Engineer: Which surface of the target, a DUF4325 domain-containing protein from Bacteroidota, does this nanobody cover?

Target: MKNLILKDLVKNSSSNEEGMVLFNVFQEAYLNNTQILLEIGSDISMSSSFLNTSIGEFLDKYGFLKFKETVKIKGSENQFNRLNNYINKYKDLYIA

Starting nanobody: QVQLVESGGGLVQAGGSLRLSCAASGRIFSDYDMAWFRRAPGKEREFVAAIGRRTPNYYYTDSVKGRFTISRDHAKNTVSLQMNSLRPEDTAVYYCAALRSFYLHASAVDSWGQGTRVTVSA

Structure prediction before any mutation:
């Protein structure tokens, strides 16, 4: 189990490149059967590009159950709501 | 419905240990992640530790890592929190919680226990 801070993992939360950095962190944890507690501060702005290449890519490859088992969220309720809204929309569009 | 009953709180000196226990009812134990939160006087409930519903996935807030251990007994439908090297800052009402969310925050908890008081004296 790793306690990680999003602000320390990526240079920004607005680009595809940095989304892929975060995705690689998630993927490594999943493949190694380890868990992440990810802290997201209230001052982070996460773009659609960032979410698509980080969370979206993980959901595409492994699904939501595996995401919930690998990643837990700590910190800002506002940022969690944005993530949760993104995931719920993704599930409605792409996961039966 | 989820029913959660905590026990094991009390008064202990700094450096001491306590073990909290939480009995969970019915089928909720297999359907929920289990967690401990705490509320210090004048503060909001904050996340302490969590354990996954199926696999031994466990999570700790930084201030308790290495000192507290969460465990889960599926046969007895209980979750426990072993608290070692206690500090006055650990003084709080400790709550057992059941949740399905991946957000380890009080607002995302599905069911709460009544709480058990832990007081750590200098």
């Amino acid at each position: 189990m790793k306690n990680l801070i999003l602000k320390d993992l990526v240079k920004n939360s607005s680009s595809n490149e940095e989304g892929m950095v975060l995705f690689n962190v998630f993927q490594e944890a999943y493949l190694n059967n380890t868990q992440i507690l990810l802290e997201i501060g209230s001052d982070i702005s996460m773009s659609s590009s960032f979410l698509n290449t980080s969370i979206g890519e993980f959901l595409d490859k492994y699904g939501f159950l595996k995401f919930k088992e690998t990643v837990k969220i700590k910190g800002s309720e506002n940022q969690f709501n944005r993530l949760n809204n993104y995931i719920n929309k993704y599930k409605d569009l792409y996961i039966a | 419905q989820v029913q959660l009953v905590e026990s094991g709180g009390g008064l202990v000196q700094a450096g001491g240990s306590l073990r909290l226990s939480c009995a969970a009812s019915g089928r909720i134990f297999s359907d929920y992640d289990m967690a401990w939160f705490r509320r210090a006087p004048g503060k909001e409930r904050e996340f302490v530790a969590a354990i996954g519903r199926r696999t031994p996935n466990y999570y700790y807030t930084d201030s308790v890592k290495g000192r507290f251990t969460i465990s889960r007994d599926h046969a007895k439908n209980t979750v426990s929190l072993q608290m070692n090297s206690l500090r006055p800052e650990d003084t709080a009402v400790y709550y057992c919680a059941a949740l399905r969310s991946f957000y380890l925050h009080a607002s995302a908890v599905d069911s709460w226990g009544q709480g058990t008081r832990v007081t750590v004296s200098a």

Analyst: It covers several strands and the adjoining helices, where hydrophobic side chains lie beside target K68 and K72. Every structure and binding outcome here is a computer prediction, not a measurement. Numbering runs sequentially along each chain, without an antibody scheme, and each round is compared with the working design, the best so far.

Engineer: How would you categorise R to K at position 100 with F to Y at position 102?

Analyst: Affinity-enhancing, by prediction, so both carry forward. In CDR3, K100 keeps the backbone hydrogen bond to target K68. Y102 stays among the target's hydrophobic residues, trading contacts with K68 and K72 for L83 and a hydrogen bond to N84. Neither substitution can be credited alone.

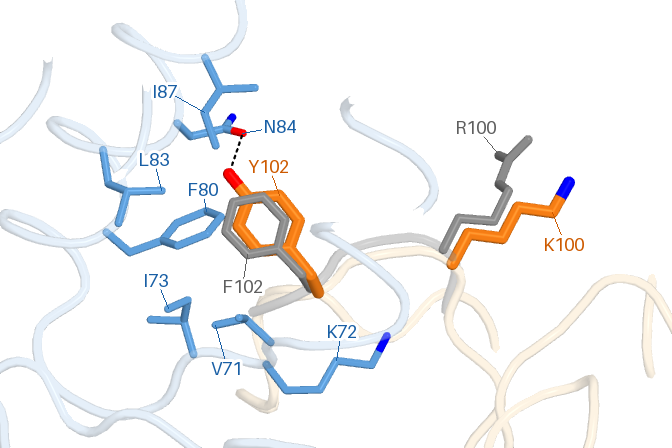
F to Y at position 102 and R to K at position 100, old side chains gray and new orange, with target I73, L83 and N84 in blue. Throughout, dashed lines are the polar contacts of just the one model drawn; the discussion ignores those that don't recur across predictions.

Engineer: Is binding likely to be reinforced by D to E at position 33, Y to A at position 59 and Y to W at position 103?

Analyst: No, it is predicted to be badly undermined. CDR1's D33 normally forms a salt bridge with target K72, CDR2's Y59 lies against target Q35, I36 and K72, and CDR3's Y103 hydrogen-bonds to the target backbone. The variant cannot be placed reliably, leaving the cause open.

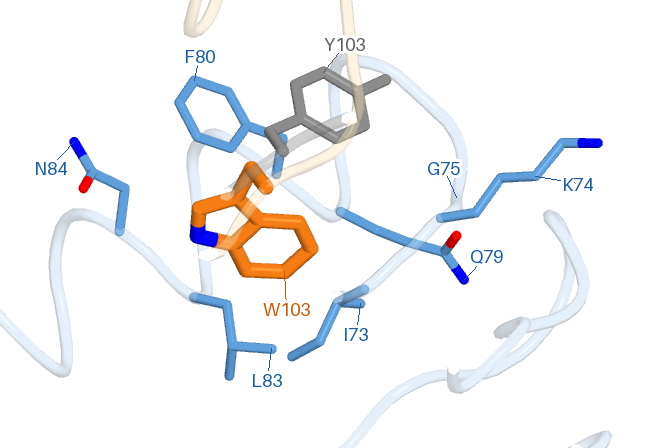
Y to W at position 103, with target I73, G75 and F80.

Engineer: Would K to A at position 100 make a stronger or weaker candidate?

Analyst: Much weaker, the prediction suggests. The backbone bond to target K68 survives, while framework F47 loses target L37. The local contacts do not explain so large a drop.

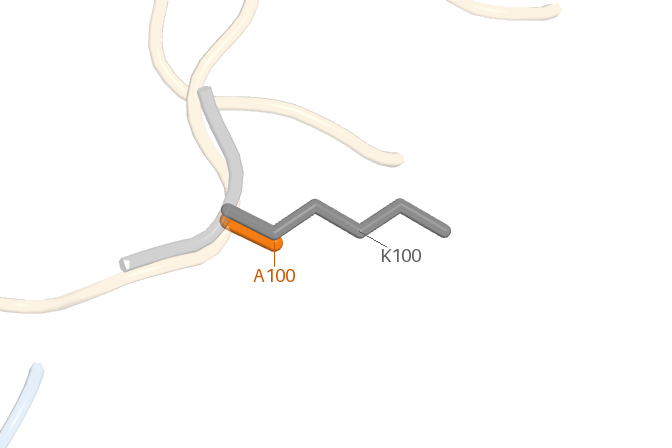
K to A at position 100.

Engineer: True or false: with Y to H at position 59, the nanobody binds less well than the working design.

Analyst: True, far less well as modelled. Histidine still meets target Q35, I36 and K72 and adds L37, but loses the hydrogen bond to the backbone of target E69. The shorter side chain probably cannot reach it.

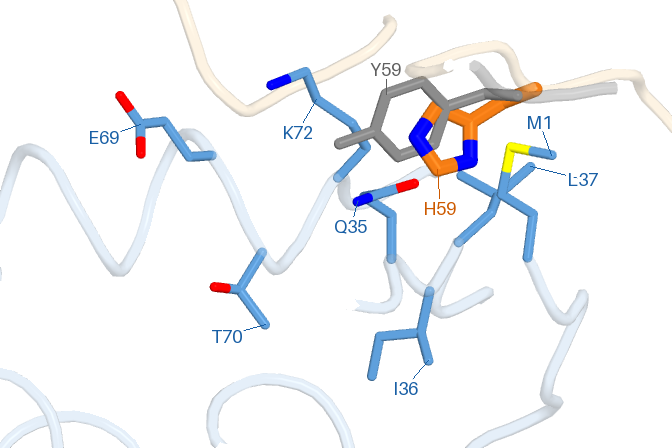
Y to H at position 59, with target Q35, I36, E69 and K72.

Engineer: Does R to F at position 53 enhance affinity, reduce it or neither?

Analyst: It enhances predicted affinity and joins the working design. This CDR2 arginine sits near target K68, another positive charge. Phenylalanine makes no lasting target contact, so relief of repulsion is the likely benefit.

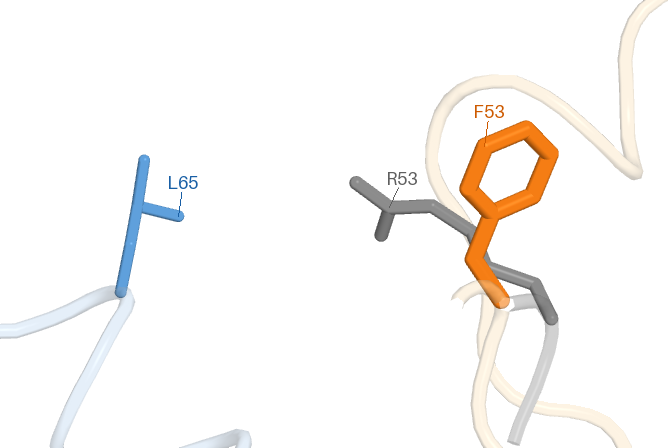
R to F at position 53, with target L65.

Engineer: Do K to S at position 100, Y to F at position 103 and H to S at position 105 reinforce the interaction?

Analyst: No, they are expected to undermine it severely. S100 only grazes target K68, and S105 gives up target E77. F103 keeps the ring packing but loses tyrosine's hydrogen bonds to the target backbone at G75, S76 and F80. Any of these losses could contribute.

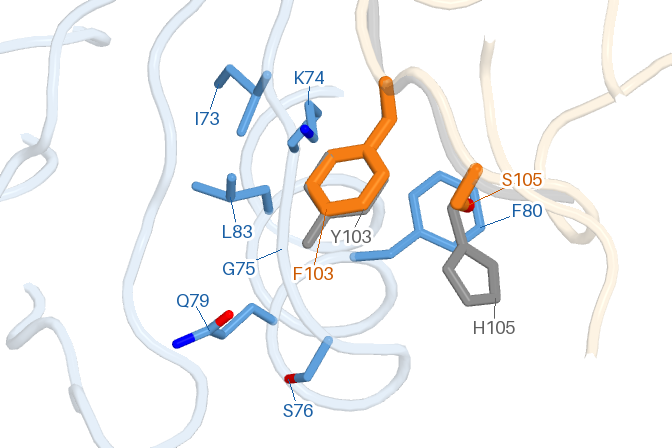
Y to F at position 103 and H to S at position 105, with target G75, S76 and F80.

Engineer: Stronger or weaker with D to W at position 33, S to K at position 101 and A to V at position 108?

Analyst: Far weaker, as computed, with no dependable bound arrangement. Tryptophan cannot replace the salt bridge to target K72, and K101 may add repulsion where serine skims that lysine. Valine adds bulk where A108 meets target F80.

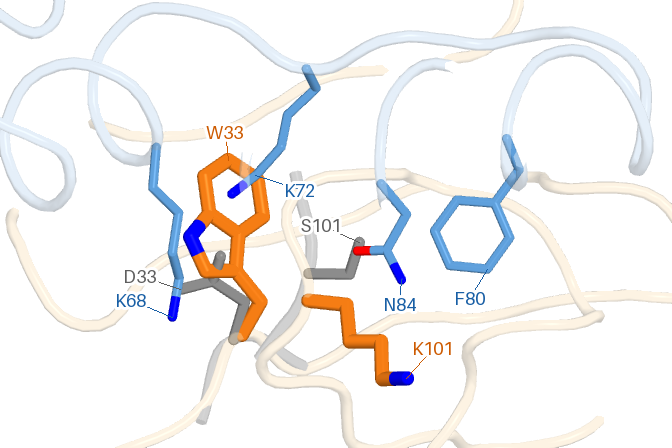
D to W at position 33 and S to K at position 101, overlaid on the earlier pose with target K68, K72 and F80.

Engineer: True or false: binding suffers with Y to R at position 59, S to D at position 101 and A to L at position 108.

Analyst: True, predicted binding falls sharply. The variant gives up the tyrosine that bonds to target E69 and alters two small residues near target F80. Its placement is too uncertain to describe new contacts.

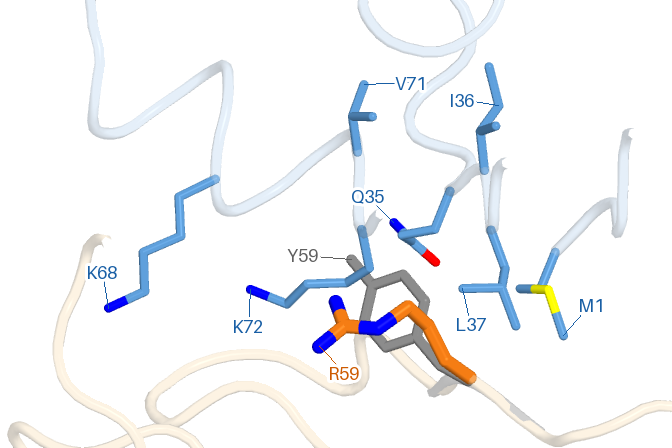
Y to R at position 59, overlaid on the earlier pose with target Q35, I36 and K72.

Engineer: Which category fits K to A at position 100 with Y to F at position 102?

Analyst: Affinity-reducing, in the prediction. A100 retains the backbone bond to target K68. F102 keeps its hydrophobic neighbours but lacks the hydroxyl that bonds to the backbone of target N84, a possible part of the cost.

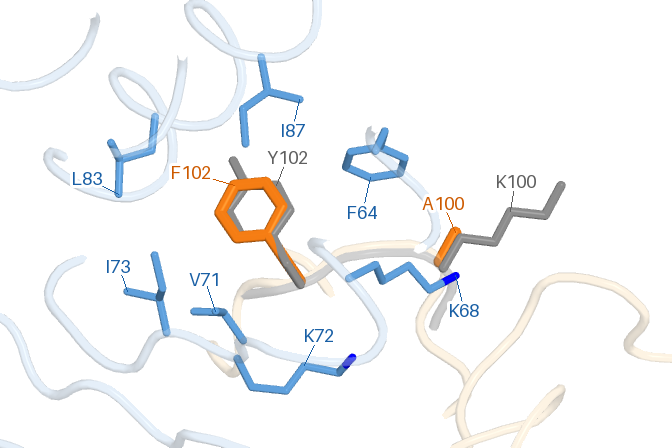
Y to F at position 102 and K to A at position 100, with target F64, K68 and I73.

Engineer: Is the interaction reinforced by D to Y at position 33, L to G at position 99 and H to E at position 105?

Analyst: No, it is greatly undermined in the modelling, and no convincing complex emerges. Target K72 loses its acidic partner, and E105 could repel target E77, which histidine contacts. L99 has no regular target contact, though glycine might loosen CDR3.

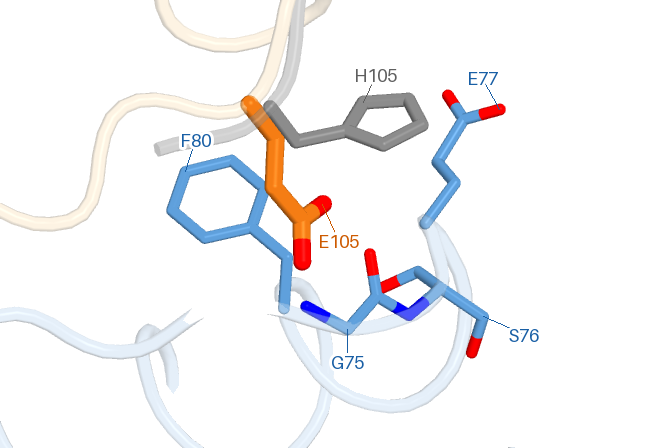
H to E at position 105, overlaid on the earlier pose with target S76, E77 and F80.

Engineer: Would Y to F at position 102 alone be stronger or weaker?

Analyst: Weaker, it seems from the prediction. Packing against target F64, F67, I73, L83 and I87 persists, but the bond to N84 goes. That suggests the hydroxyl helps in this working design.

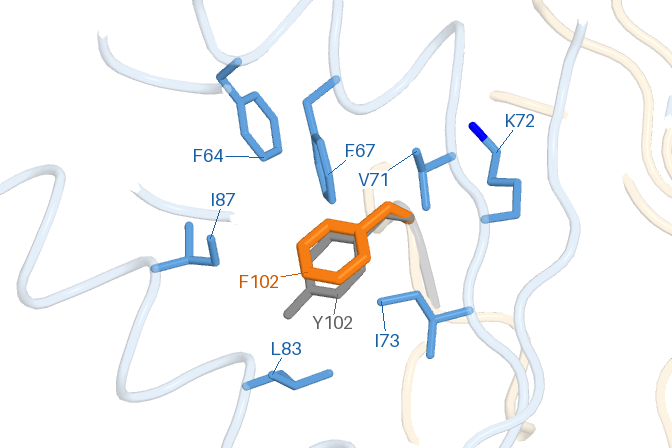
Y to F at position 102, with target F64, F67 and I87.

Engineer: True or false: D to Y at position 33, S to M at position 101 and H to S at position 105 leave a poorer binder.

Analyst: True, a far poorer one is predicted. The substitutions remove the charge paired with target K72, enlarge a residue near it and take away the ring touching target E77. Without a trustworthy structure, their effects remain unresolved.

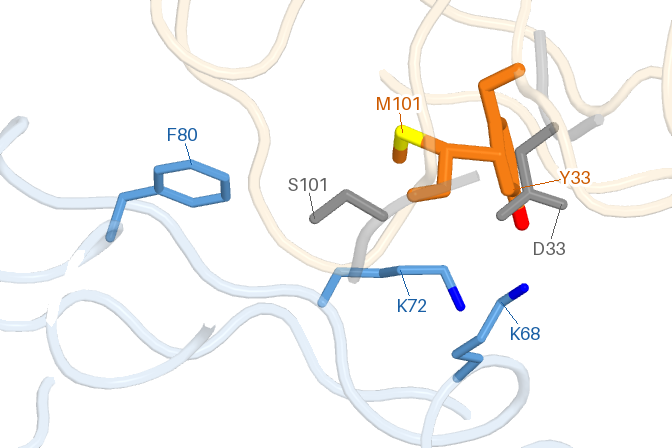
D to Y at position 33 and S to M at position 101, with target K68, K72 and F80.

Engineer: How do you class Y to E at position 102 with S to A at position 107?

Analyst: Strongly affinity-reducing, as computed. E102 keeps the backbone pairing with target I73 but loses F64, L83 and I87; a carboxylate probably suits this hydrophobic pocket poorly. A107 retains target E77 and adds F80.

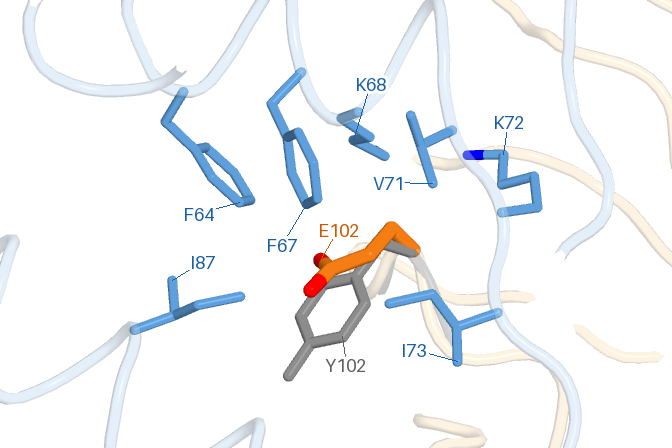
Y to E at position 102, with target F67, K68 and I73.

Engineer: Would Y to V at position 102, Y to S at position 103 and S to K at position 107 reinforce binding?

Analyst: No, expected binding is heavily undermined. V102 no longer reaches target L83 or I87, and S103 keeps only target F80, while K107 still meets target E77. Losing both rings plausibly leaves this surface underfilled.

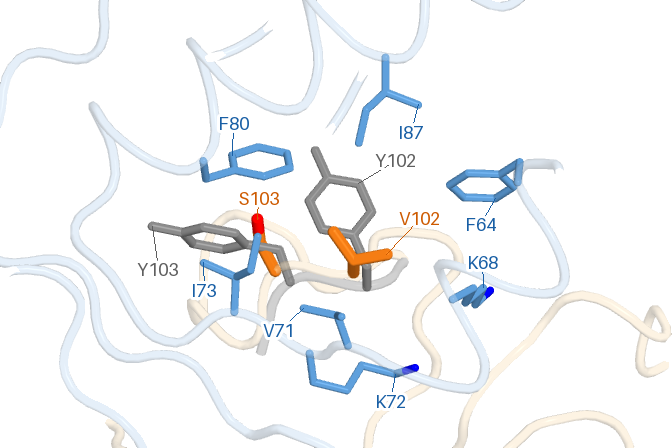
Y to V at position 102 and Y to S at position 103, with target F64, I73 and F80.

Engineer: Is the candidate stronger or weaker with L to Y at position 99?

Analyst: Weaker, by prediction. Unlike leucine, tyrosine brushes target K72, but binder Y103 loses its bond to the backbone of target G75. The bigger residue may nudge CDR3.

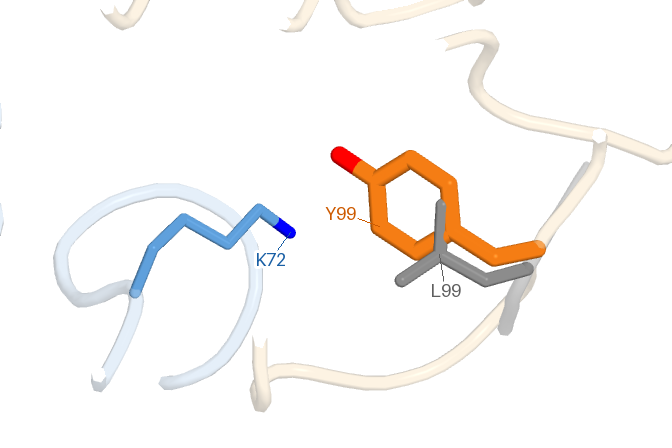
L to Y at position 99, with target K72.

Engineer: True or false: binding declines with P to G at position 56, Y to T at position 58 and Y to F at position 102.

Analyst: False; predicted binding improves, and all three carry forward. Position 56 still has no stable target contact, and 58 still grazes target M1. F102 loses the bond to target N84 but adds K72 and F80. Binder T55 now meets target E69, and framework F47 and K65 engage target L37 and M1, respectively. Since F102 alone fares worse, the CDR2 pair probably helps, perhaps by resettling that loop.

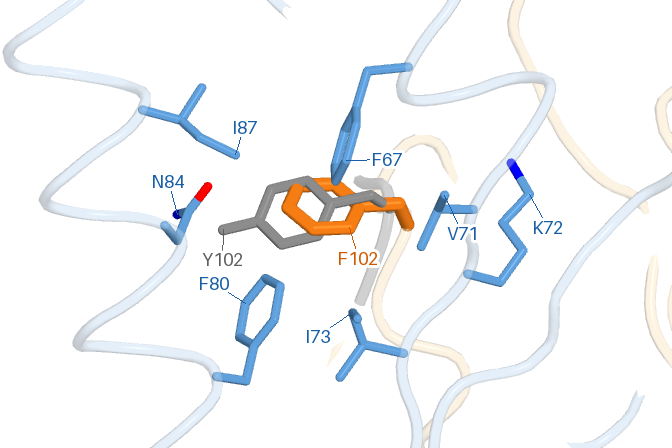
Y to F at position 102, with target K72, F80 and N84.

Engineer: What is the category for D to W at position 33 with F to W at position 102?

Analyst: Sharply affinity-reducing, as modelled, with no reliable bound position. The salt bridge to target K72 becomes impossible, and tryptophan may crowd the pocket F102 fills, though neither effect is isolated.

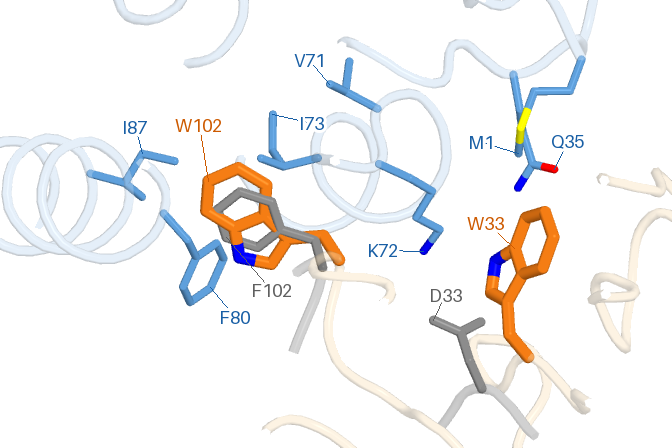
F to W at position 102 and D to W at position 33, with target K72, I73 and F80.

Engineer: Is T to V at position 55 likely to reinforce the interaction?

Analyst: No, it is predicted to undermine it greatly. Valine touches target E69 as threonine does, but binder F102 loses target K72 and F80. Threonine's hydroxyl may support CDR2's shape; the local contact does not explain the drop.

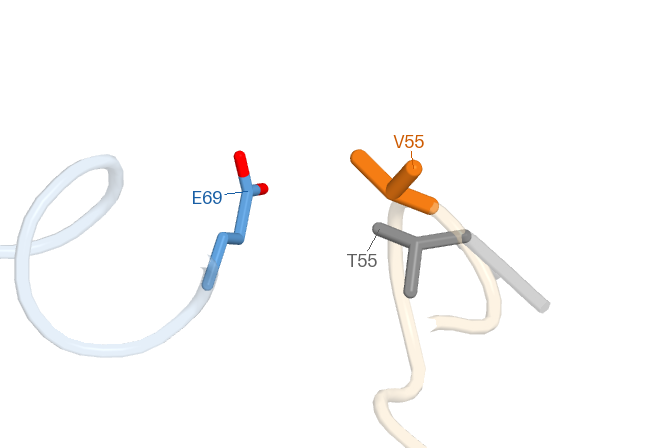
T to V at position 55, with target E69.

Engineer: Which design comes out best overall?

Analyst: The working design from round 16, predicted to bind far better than the start. It carries F53, G56, T58 and K100, with position 102 back at phenylalanine.

Its sequence: QVQLVESGGGLVQAGGSLRLSCAASGRIFSDYDMAWFRRAPGKEREFVAAIGFRTGNTYYTDSVKGRFTISRDHAKNTVSLQMNSLRPEDTAVYYCAALKSFYLHASAVDSWGQGTRVTVSA

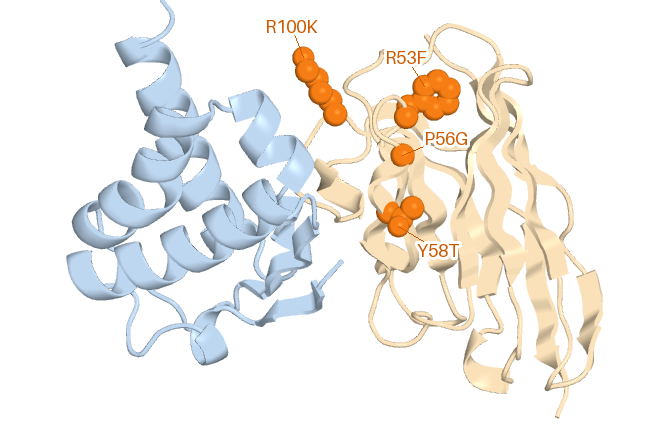
The whole final complex, target pale blue and binder pale orange, with side chains that differ from the start as orange spheres.

Engineer: What does this target want from a binder?

Analyst: The predictions favor phenylalanine or tyrosine at binder position 102, depending on the surrounding sequence, against target F64, F67, L83 and I87. Beside it, Y103 supplies a ring and hydrogen bonds, while the backbones of 102 and L104 pair with target I73. They also favor binder D33 opposite target K72, although it is never changed alone, and binder Y59 reaching the backbone of target E69. Threonine at 55 and lysine at 100 are preferred for less clear reasons.

They disfavor arginine at 53 near target K68, histidine at 59, valine at 55 and tyrosine at 99, along with combinations that replace D33 or put small or charged residues in place of the aromatic pair at 102 and 103.